Researcher: The target is a T9SS type A sorting domain-containing protein from an unclassified Chryseobacterium, and the binder is a nanobody, numbered sequentially.

Target: MYPNPTTADKKVTVLFDVKEKASNKGSVEVYDLTGKKVYAAELTNQTGFYRQDLNLSHLTSGNYMVKITFGGTSETKKLIVK

Starting design: QVQLQESGGGLVQAGESLRLSCAASGGTLSSYFNGWFRQAPGKEREFVASISPSGNTTYAMDFVKGRFTISRDNSKNTLYLQMNSLKPEDTAVYYCAASKGLFSIVTDDSFDYWGQGTQVTVSS

A model of the two together, with the target as the first chain:
């Protein structure tokens, strides 16, 4: 189970679909409510469907924002860490 | 605004098979990440399986891998979950769900559209 809110193990799975190749690799970033980056990982720049597991065990419970960036375009979703 | 309606649940014996359907209207499933979740009595809702917007790639949790298959028929705008070798621990309300955007966090809070659920009961 990969909740949002997270489980006690604070592991989160992100699924993403890269529809077109970009010149630079993408990224996944997690920010706290003050805007501080508390997690980051590099993603592929190739097309395909990918799974990225985030280990957020170092984060305290609370609300966070997950930002995914590809090819200069980004999208953000709320994440609740329990 | 996509609307989702599950069907195909019921009572079956352990070892039997069941196919769940999820008909969509008001939007096209292939524009979304689609998934199946389930909620057993007294437990939190848990992710079961997902299919990419293109339909080319599927992902299923280890506890159902090899037994459950997610699929989609775009001409009918319908998502399916084929459940084989059913066990009593598979007893739950099963929900279909859809998520917009470039990515999906595989949790119930990240999916935007939900069906009402269909009960699956597996007796020993």
């Amino acid at each position: 189970m990969y909740p949002n809110p997270t489980t006690a193990d604070k592991k989160v799975t992100v699924l993403f679909d890269v529809k077109e190749k970009a010149s630079n690799k993408g990224s996944v970033e997690v920010y706290d409510l003050t805007g501080k980056k508390v997690y980051a990982a590099e993603l592929t720049n190739q097309t395909g469907f990918y799974r990225q597991d985030l280990n957020l065990s170092h984060l305290t419970s609370g609300n966070y924002m997950v930002k995914i960036t590809f090819g200069g375009t980004s999208e953000t979703k709320k994440l609740i860490v329990k | 605004q996509v609307q989702l309606q599950e069907s195909g649940g019921g009572l079956v014996q352990a070892g039997e098979s069941l196919r769940l359907s999820c008909a969509a209207s008001g939007g096209t499933l292939s524009s979304y990440f689609n998934g199946w979740f389930r909620q057993a009595p007294g437990k939190e809702r848990e992710f079961v399986a997902s299919i990419s917007p293109s339909g080319n790639t599927t992902y299923a949790m280890d506890f159902v891998k090899g037994r459950f298959t997610i699929s989609r028929d775009n001409s009918k705008n319908t998502l399916y979950l084929q459940m084989n070798s059913l066990k009593p621990e598979d007893t739950a309300v099963y929900y279909c769900a859809a998520s917009k955007g470039l990515f999906s966090i595989v949790t119930d809070d990240s999916f935007d559209y939900w069906g009402q659920g269909t009960q699956v009961t597996v007796s020993s």

How does it sit?

Modeller: All structures and outcomes here are computed, not measured. The binder's CDR3 runs along a target strand, with Ser104 and Val106 pairing backbone to backbone with the target's Leu15 and Thr13. CDR1 and CDR2 cover the target's Leu15, Asp17 and Phe49, while framework Glu44 forms a salt bridge with its Lys82.

Researcher: What does tryptophan in place of Ser104 do?

Modeller: Predicted affinity is about unchanged. The ring adds packing on the target's Leu15, but the binder's Ser99 and Lys100 lose their hydrogen bonds to target Lys77, perhaps cancelling the benefit. The starting design remains the running best.

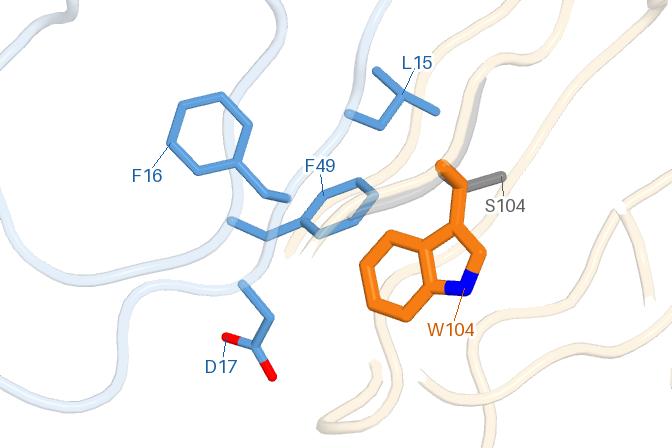
Tryptophan in place of Ser104 near target Leu15, with the old side chain gray, the new one orange and target residues blue. Here and below, any dashes link polar atoms that lie close in one sampled model; the text counts only contacts that most of the models share.

Researcher: And proline in place of the binder's Ile105?

Modeller: That is a predicted loss. Isoleucine rests against the target's Val66, whereas the variant has no reliable pose. Proline lacks a backbone NH and may distort the pairing on either side.

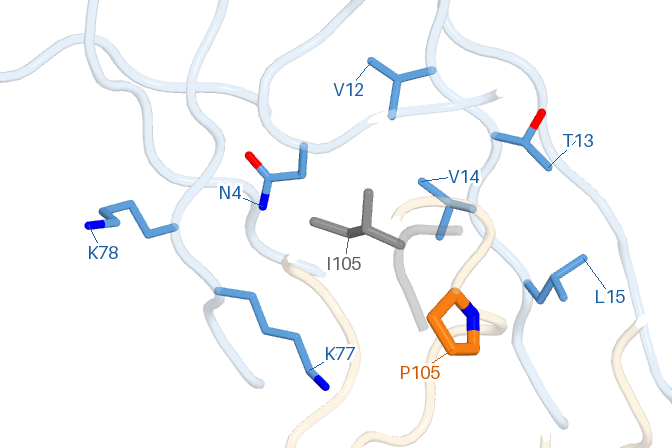
Proline in place of Ile105, overlaid on the earlier pose near target Thr13, Val14 and Leu15.

Researcher: What about serine in place of Phe103 in CDR3?

Modeller: It is predicted to destabilize the complex, and its placement is uncertain. Phenylalanine nestles among the target's Val14, Phe16, Ile68, Glu75 and Lys77. A small polar side chain probably leaves that largely hydrophobic site unfilled.

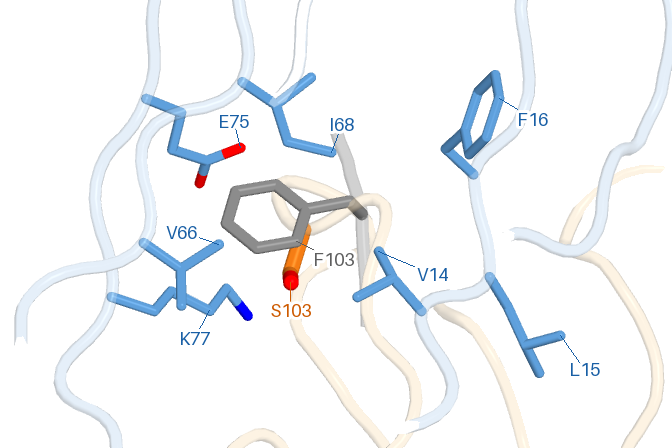
Serine in place of Phe103, overlaid on the earlier pose near target Val14, Phe16 and Ile68.

Researcher: In CDR2, glutamine in place of Tyr59?

Modeller: It ranks worse, with no dependable pose. Tyrosine lies against the target's Leu15 and Arg51, and flexible glutamine may be a poor substitute for its flat ring.

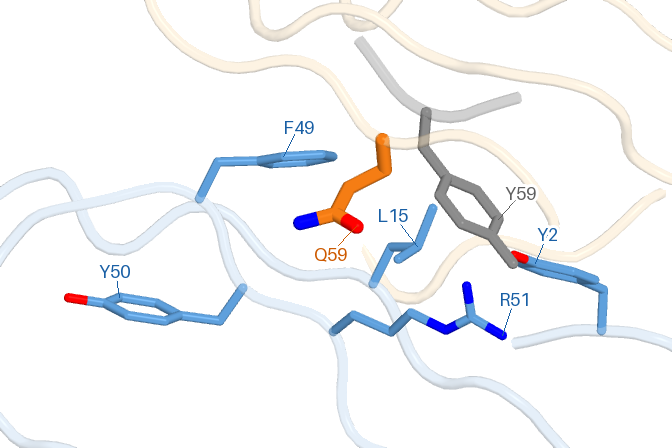
Glutamine in place of Tyr59, near target Leu15 and Arg51.

Researcher: How does the binder fare with serine in place of Thr57, valine in place of Asp108 and arginine in place of Asp109?

Modeller: It ranks about level. Serine keeps the contact with target Phe49, and position 108 still has no steady partner. Arginine packs on the target's Ile80 but brings positive charge near its Lys78, effects that may offset each other.

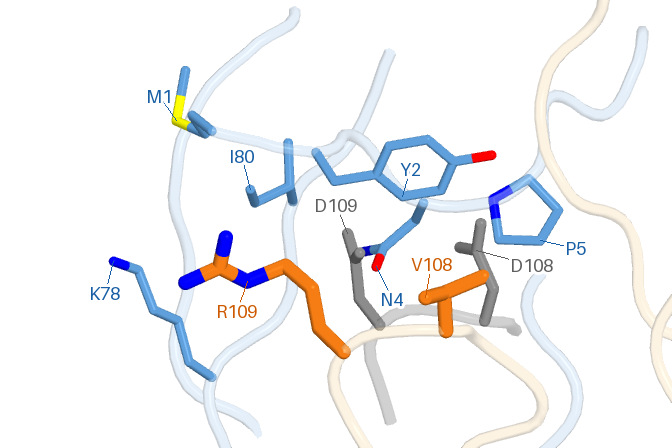
Arginine in place of Asp109 and valine in place of Asp108, near target Lys78 and Ile80.

Researcher: And glycine in place of the binder's Phe103?

Modeller: Predicted affinity falls, and the pose is unresolved. Glycine offers no side chain to the target's hydrophobic site and probably loosens the loop.

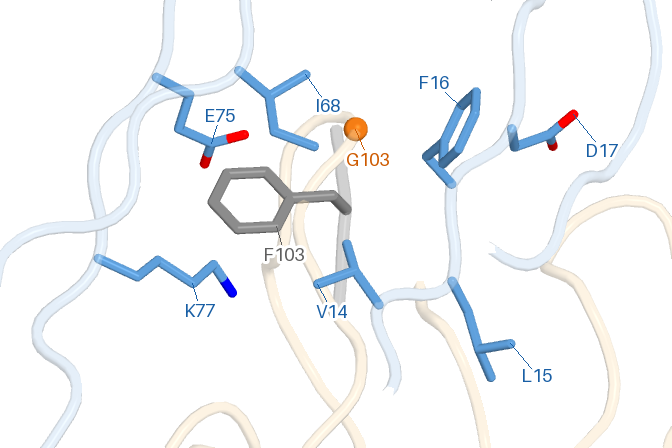
Glycine in place of Phe103, overlaid on the earlier pose near target Phe16 and Ile68.

Researcher: The next round has proline in place of Gly101, phenylalanine in place of Thr107 and threonine in place of Ser110. What happens?

Modeller: Together they are expected to reduce affinity. The original residues graze the target's Glu75, pack on its Asn4 and brush its Lys77, respectively. Without a trustworthy new pose, the contacts cannot explain the loss.

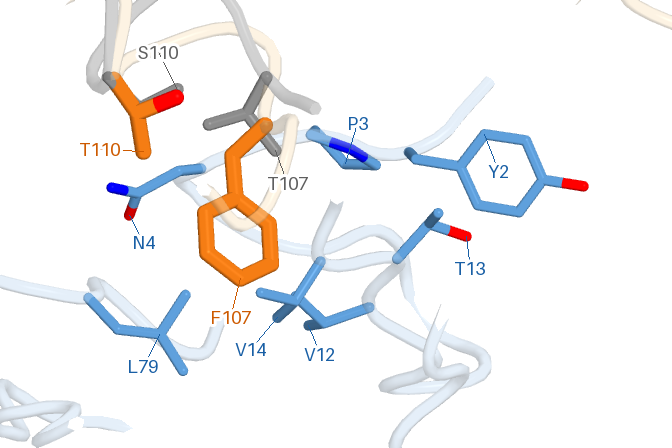
Phenylalanine in place of Thr107 and threonine in place of Ser110, overlaid on the earlier pose near target Asn4 and Val12.

Researcher: What of tyrosine in place of Phe33, isoleucine in place of Tyr59 and arginine in place of Thr107?

Modeller: Another predicted loss, with no settled pose. The binder's Phe33, in CDR1, covers target Leu15, Phe16, Asp17 and Phe49, where a hydroxyl might be awkward to bury. Tyr59's ring goes too, so the cause is unclear.

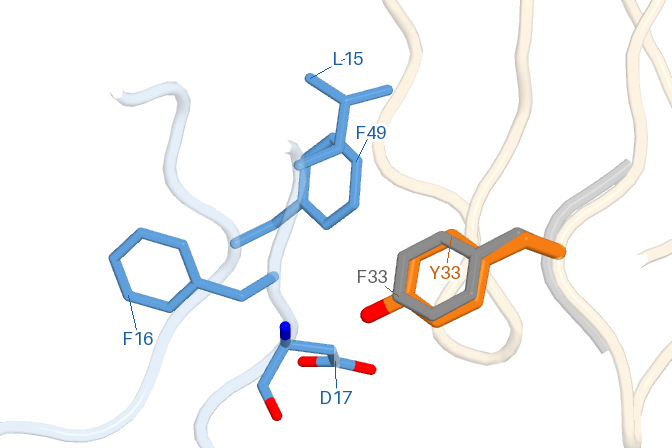
Tyrosine in place of Phe33, overlaid on the earlier pose near target Leu15, Asp17 and Phe49.

Researcher: Asparagine in place of Tyr59, with glutamate in place of Asp108?

Modeller: The pair ranks worse and cannot be placed reliably. The binder's Asp108 has no lasting contact, so losing tyrosine's packing is the likelier cause, though unproven.

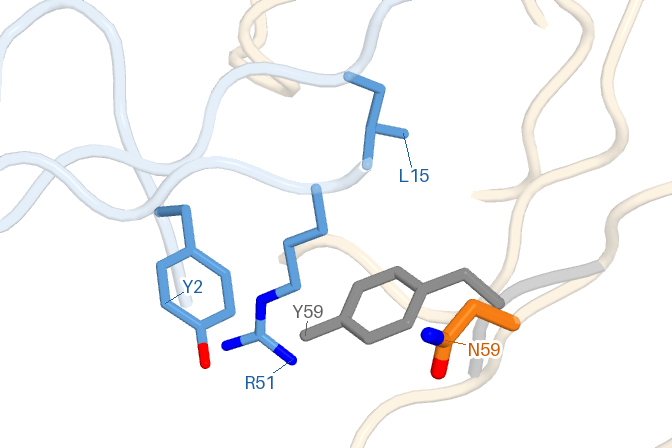
Asparagine in place of Tyr59, overlaid on the earlier pose near target Leu15 and Arg51.

Researcher: Within CDR3, leucine in place of Phe103, alanine in place of Ile105 and asparagine in place of Val106?

Modeller: These are predicted to destabilize the complex, leaving the pose in doubt. Each trims or removes nonpolar surface, including valine's against target Thr13 and Leu15, which plausibly weakens the loop's grip.

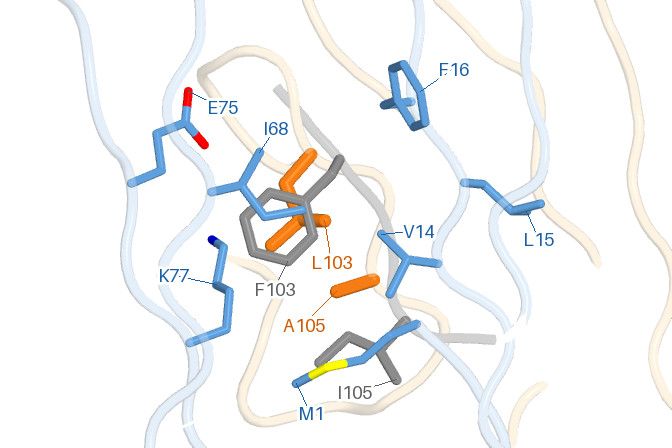
Leucine in place of Phe103 and alanine in place of Ile105, near target Val14, Phe16 and Ile68.

Researcher: And arginine in place of Phe103, isoleucine in place of Val106 and isoleucine in place of Ser110?

Modeller: Predicted affinity falls, again without a credible pose. A charge in Phe103's hydrophobic site, beside target Lys77, is a plausible cause, but the substitutions are not separated.

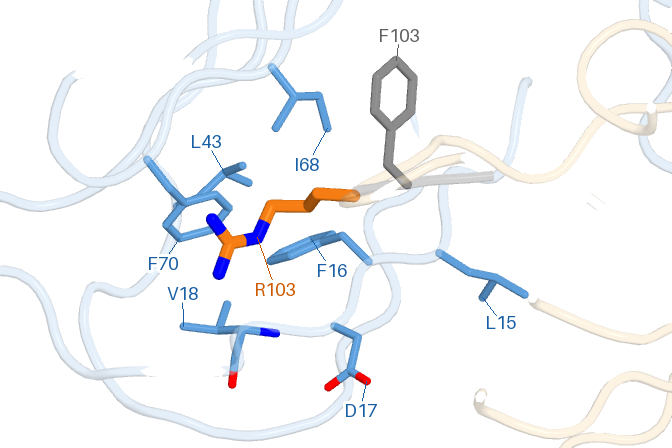
Arginine in place of Phe103, overlaid on the earlier pose near target Phe16, Ile68 and Phe70.

Researcher: What does valine in place of Ser104 give?

Modeller: A predicted gain, making this the running best. Valine keeps the backbone pairing with target Leu15 and packs against it. The pose shifts: binder Leu102 reaches target Ser74 and binder Ile105 reaches target Leu79, though Ser99 loses its bond to target Lys77. Tryptophan also packs on Leu15, so valine's advantage may be its compact, branched shape, which suits strands.

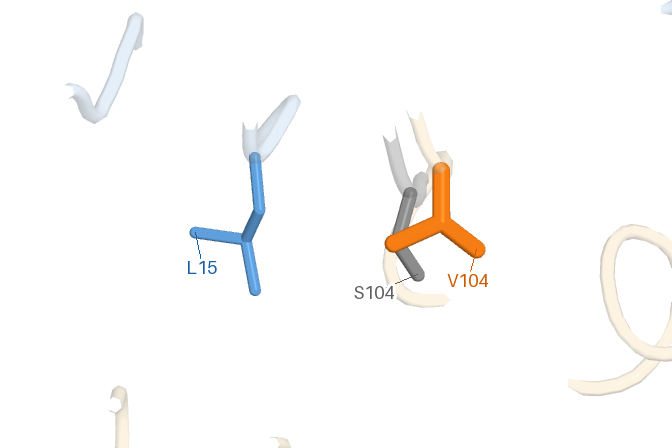
Valine in place of Ser104, beside target Leu15.

Researcher: On that design, histidine in place of Leu102, tryptophan in place of Phe103 and histidine in place of Val106?

Modeller: The combination ranks worse. His102 adds hydrogen bonds to target Asp17 and Glu75, and Trp103 keeps phenylalanine's packing while also bonding to Glu75. His106 trades the target's Leu15 for its Val12. Losing Leu15 or crowding the site might matter, but the contacts give no clear explanation.

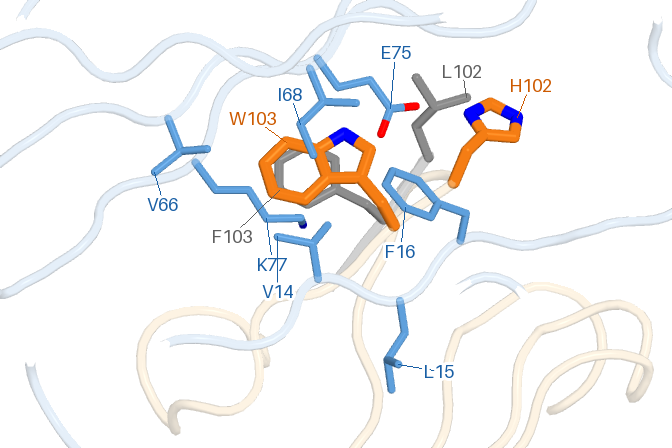
Tryptophan in place of Phe103 and histidine in place of Leu102, near target Phe16, Ile68 and Glu75.

Researcher: What about valine in place of Asn56 and lysine in place of Leu102?

Modeller: They are expected to reduce affinity. Valine meets target Phe49, while lysine bonds to target Thr73 but gives up leucine's packing on Ser74 and Glu75. The pose moves, taking the binder's Tyr59 off target Leu15 and Arg51, which may add to the cost.

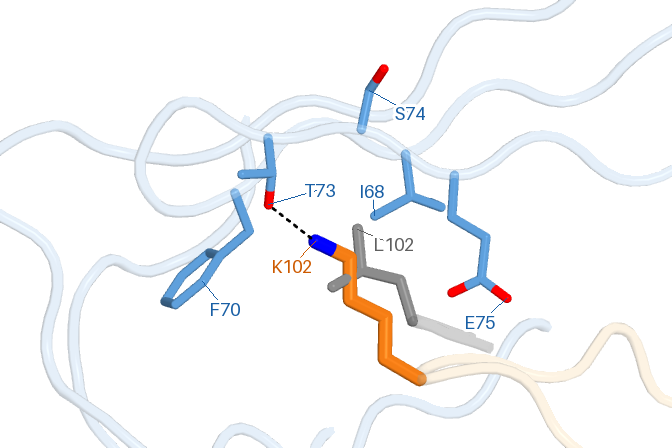
Lysine in place of Leu102, near target Thr73, Ser74 and Glu75.

Researcher: And glutamate in place of both Val106 and Asp109?

Modeller: Predicted affinity rises, and both join Val104 in the running best. Glu106 preserves valine's backbone pairing and packing while adding a salt bridge to target Arg51. Glu109, longer than aspartate, hydrogen-bonds to the backbone of target Ile80. Either may outweigh the binder's lost contacts, from Ser54 to target Asp17 and from Tyr59 to target Leu15.

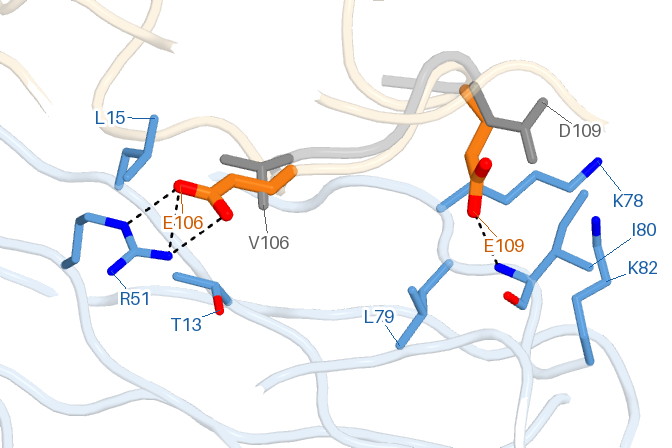
Glutamate in place of Val106 and Asp109, near target Thr13, Leu15, Arg51 and Ile80.

Researcher: Then aspartate in place of Thr58, alanine in place of Ser99 and histidine in place of Leu102?

Modeller: This round is expected to enhance affinity and is carried forward. Unlike threonine, Asp58 packs on target Leu15 and forms a salt bridge with Arg51. His102 adds hydrogen bonds to target Asp17 and Glu75, while Ala99, like serine, only grazes target Lys77. The binder's Ser52 and Ser54 also bond to Asp17, though its Tyr59 leaves target Arg51. His102 appears in a losing combination too, so the credit stays with the group.

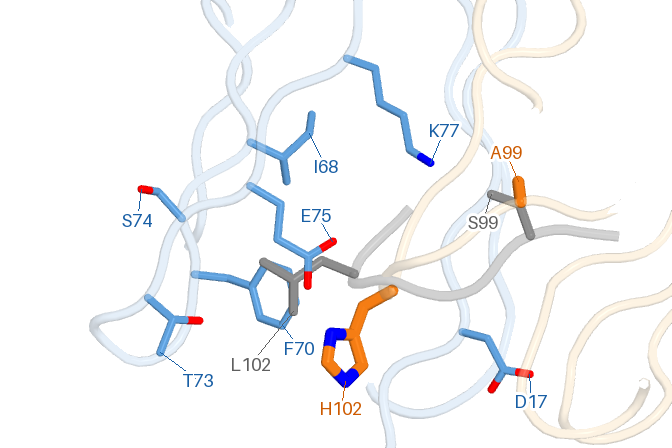
Histidine in place of Leu102 and alanine in place of Ser99, near target Asp17, Glu75 and Lys77.

Researcher: Where does that leave the design?

Modeller: This is the overall best, ranking far better than the start, with a confidently predicted interface. It carries Asp58, Ala99, His102, Val104, Glu106 and Glu109.

Final design: QVQLQESGGGLVQAGESLRLSCAASGGTLSSYFNGWFRQAPGKEREFVASISPSGNTDYAMDFVKGRFTISRDNSKNTLYLQMNSLKPEDTAVYYCAAAKGHFVIETDESFDYWGQGTQVTVSS

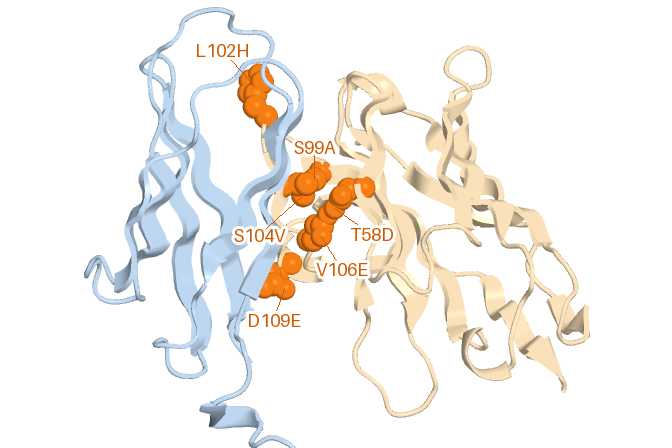
The final complex, with the target pale blue, the binder pale orange and side chains that differ from the start as orange spheres.

Researcher: What does this target want from a binder?

Modeller: The predictions favor a CDR3 paired with the target's Thr13 to Asp17 strand, with Phe103 filling the hydrophobic site, compact Val104 against target Leu15 and nonpolar Ile105 against target Val66 and Leu79. Phe33 covers the strand from CDR1.

Around that core they favor polar partners, supported only in combination: His102 for target Asp17 and Glu75, Glu109 for the target's Ile80 backbone, and an acid near target Arg51. In the final model Asp58 makes that salt bridge, while Glu106 retains its pairing and packing.

They disfavor replacing Phe103, especially with something small, and putting proline at 105. Replacing Tyr59 also ranks worse in the starting design, although it has no steady contact in the final one.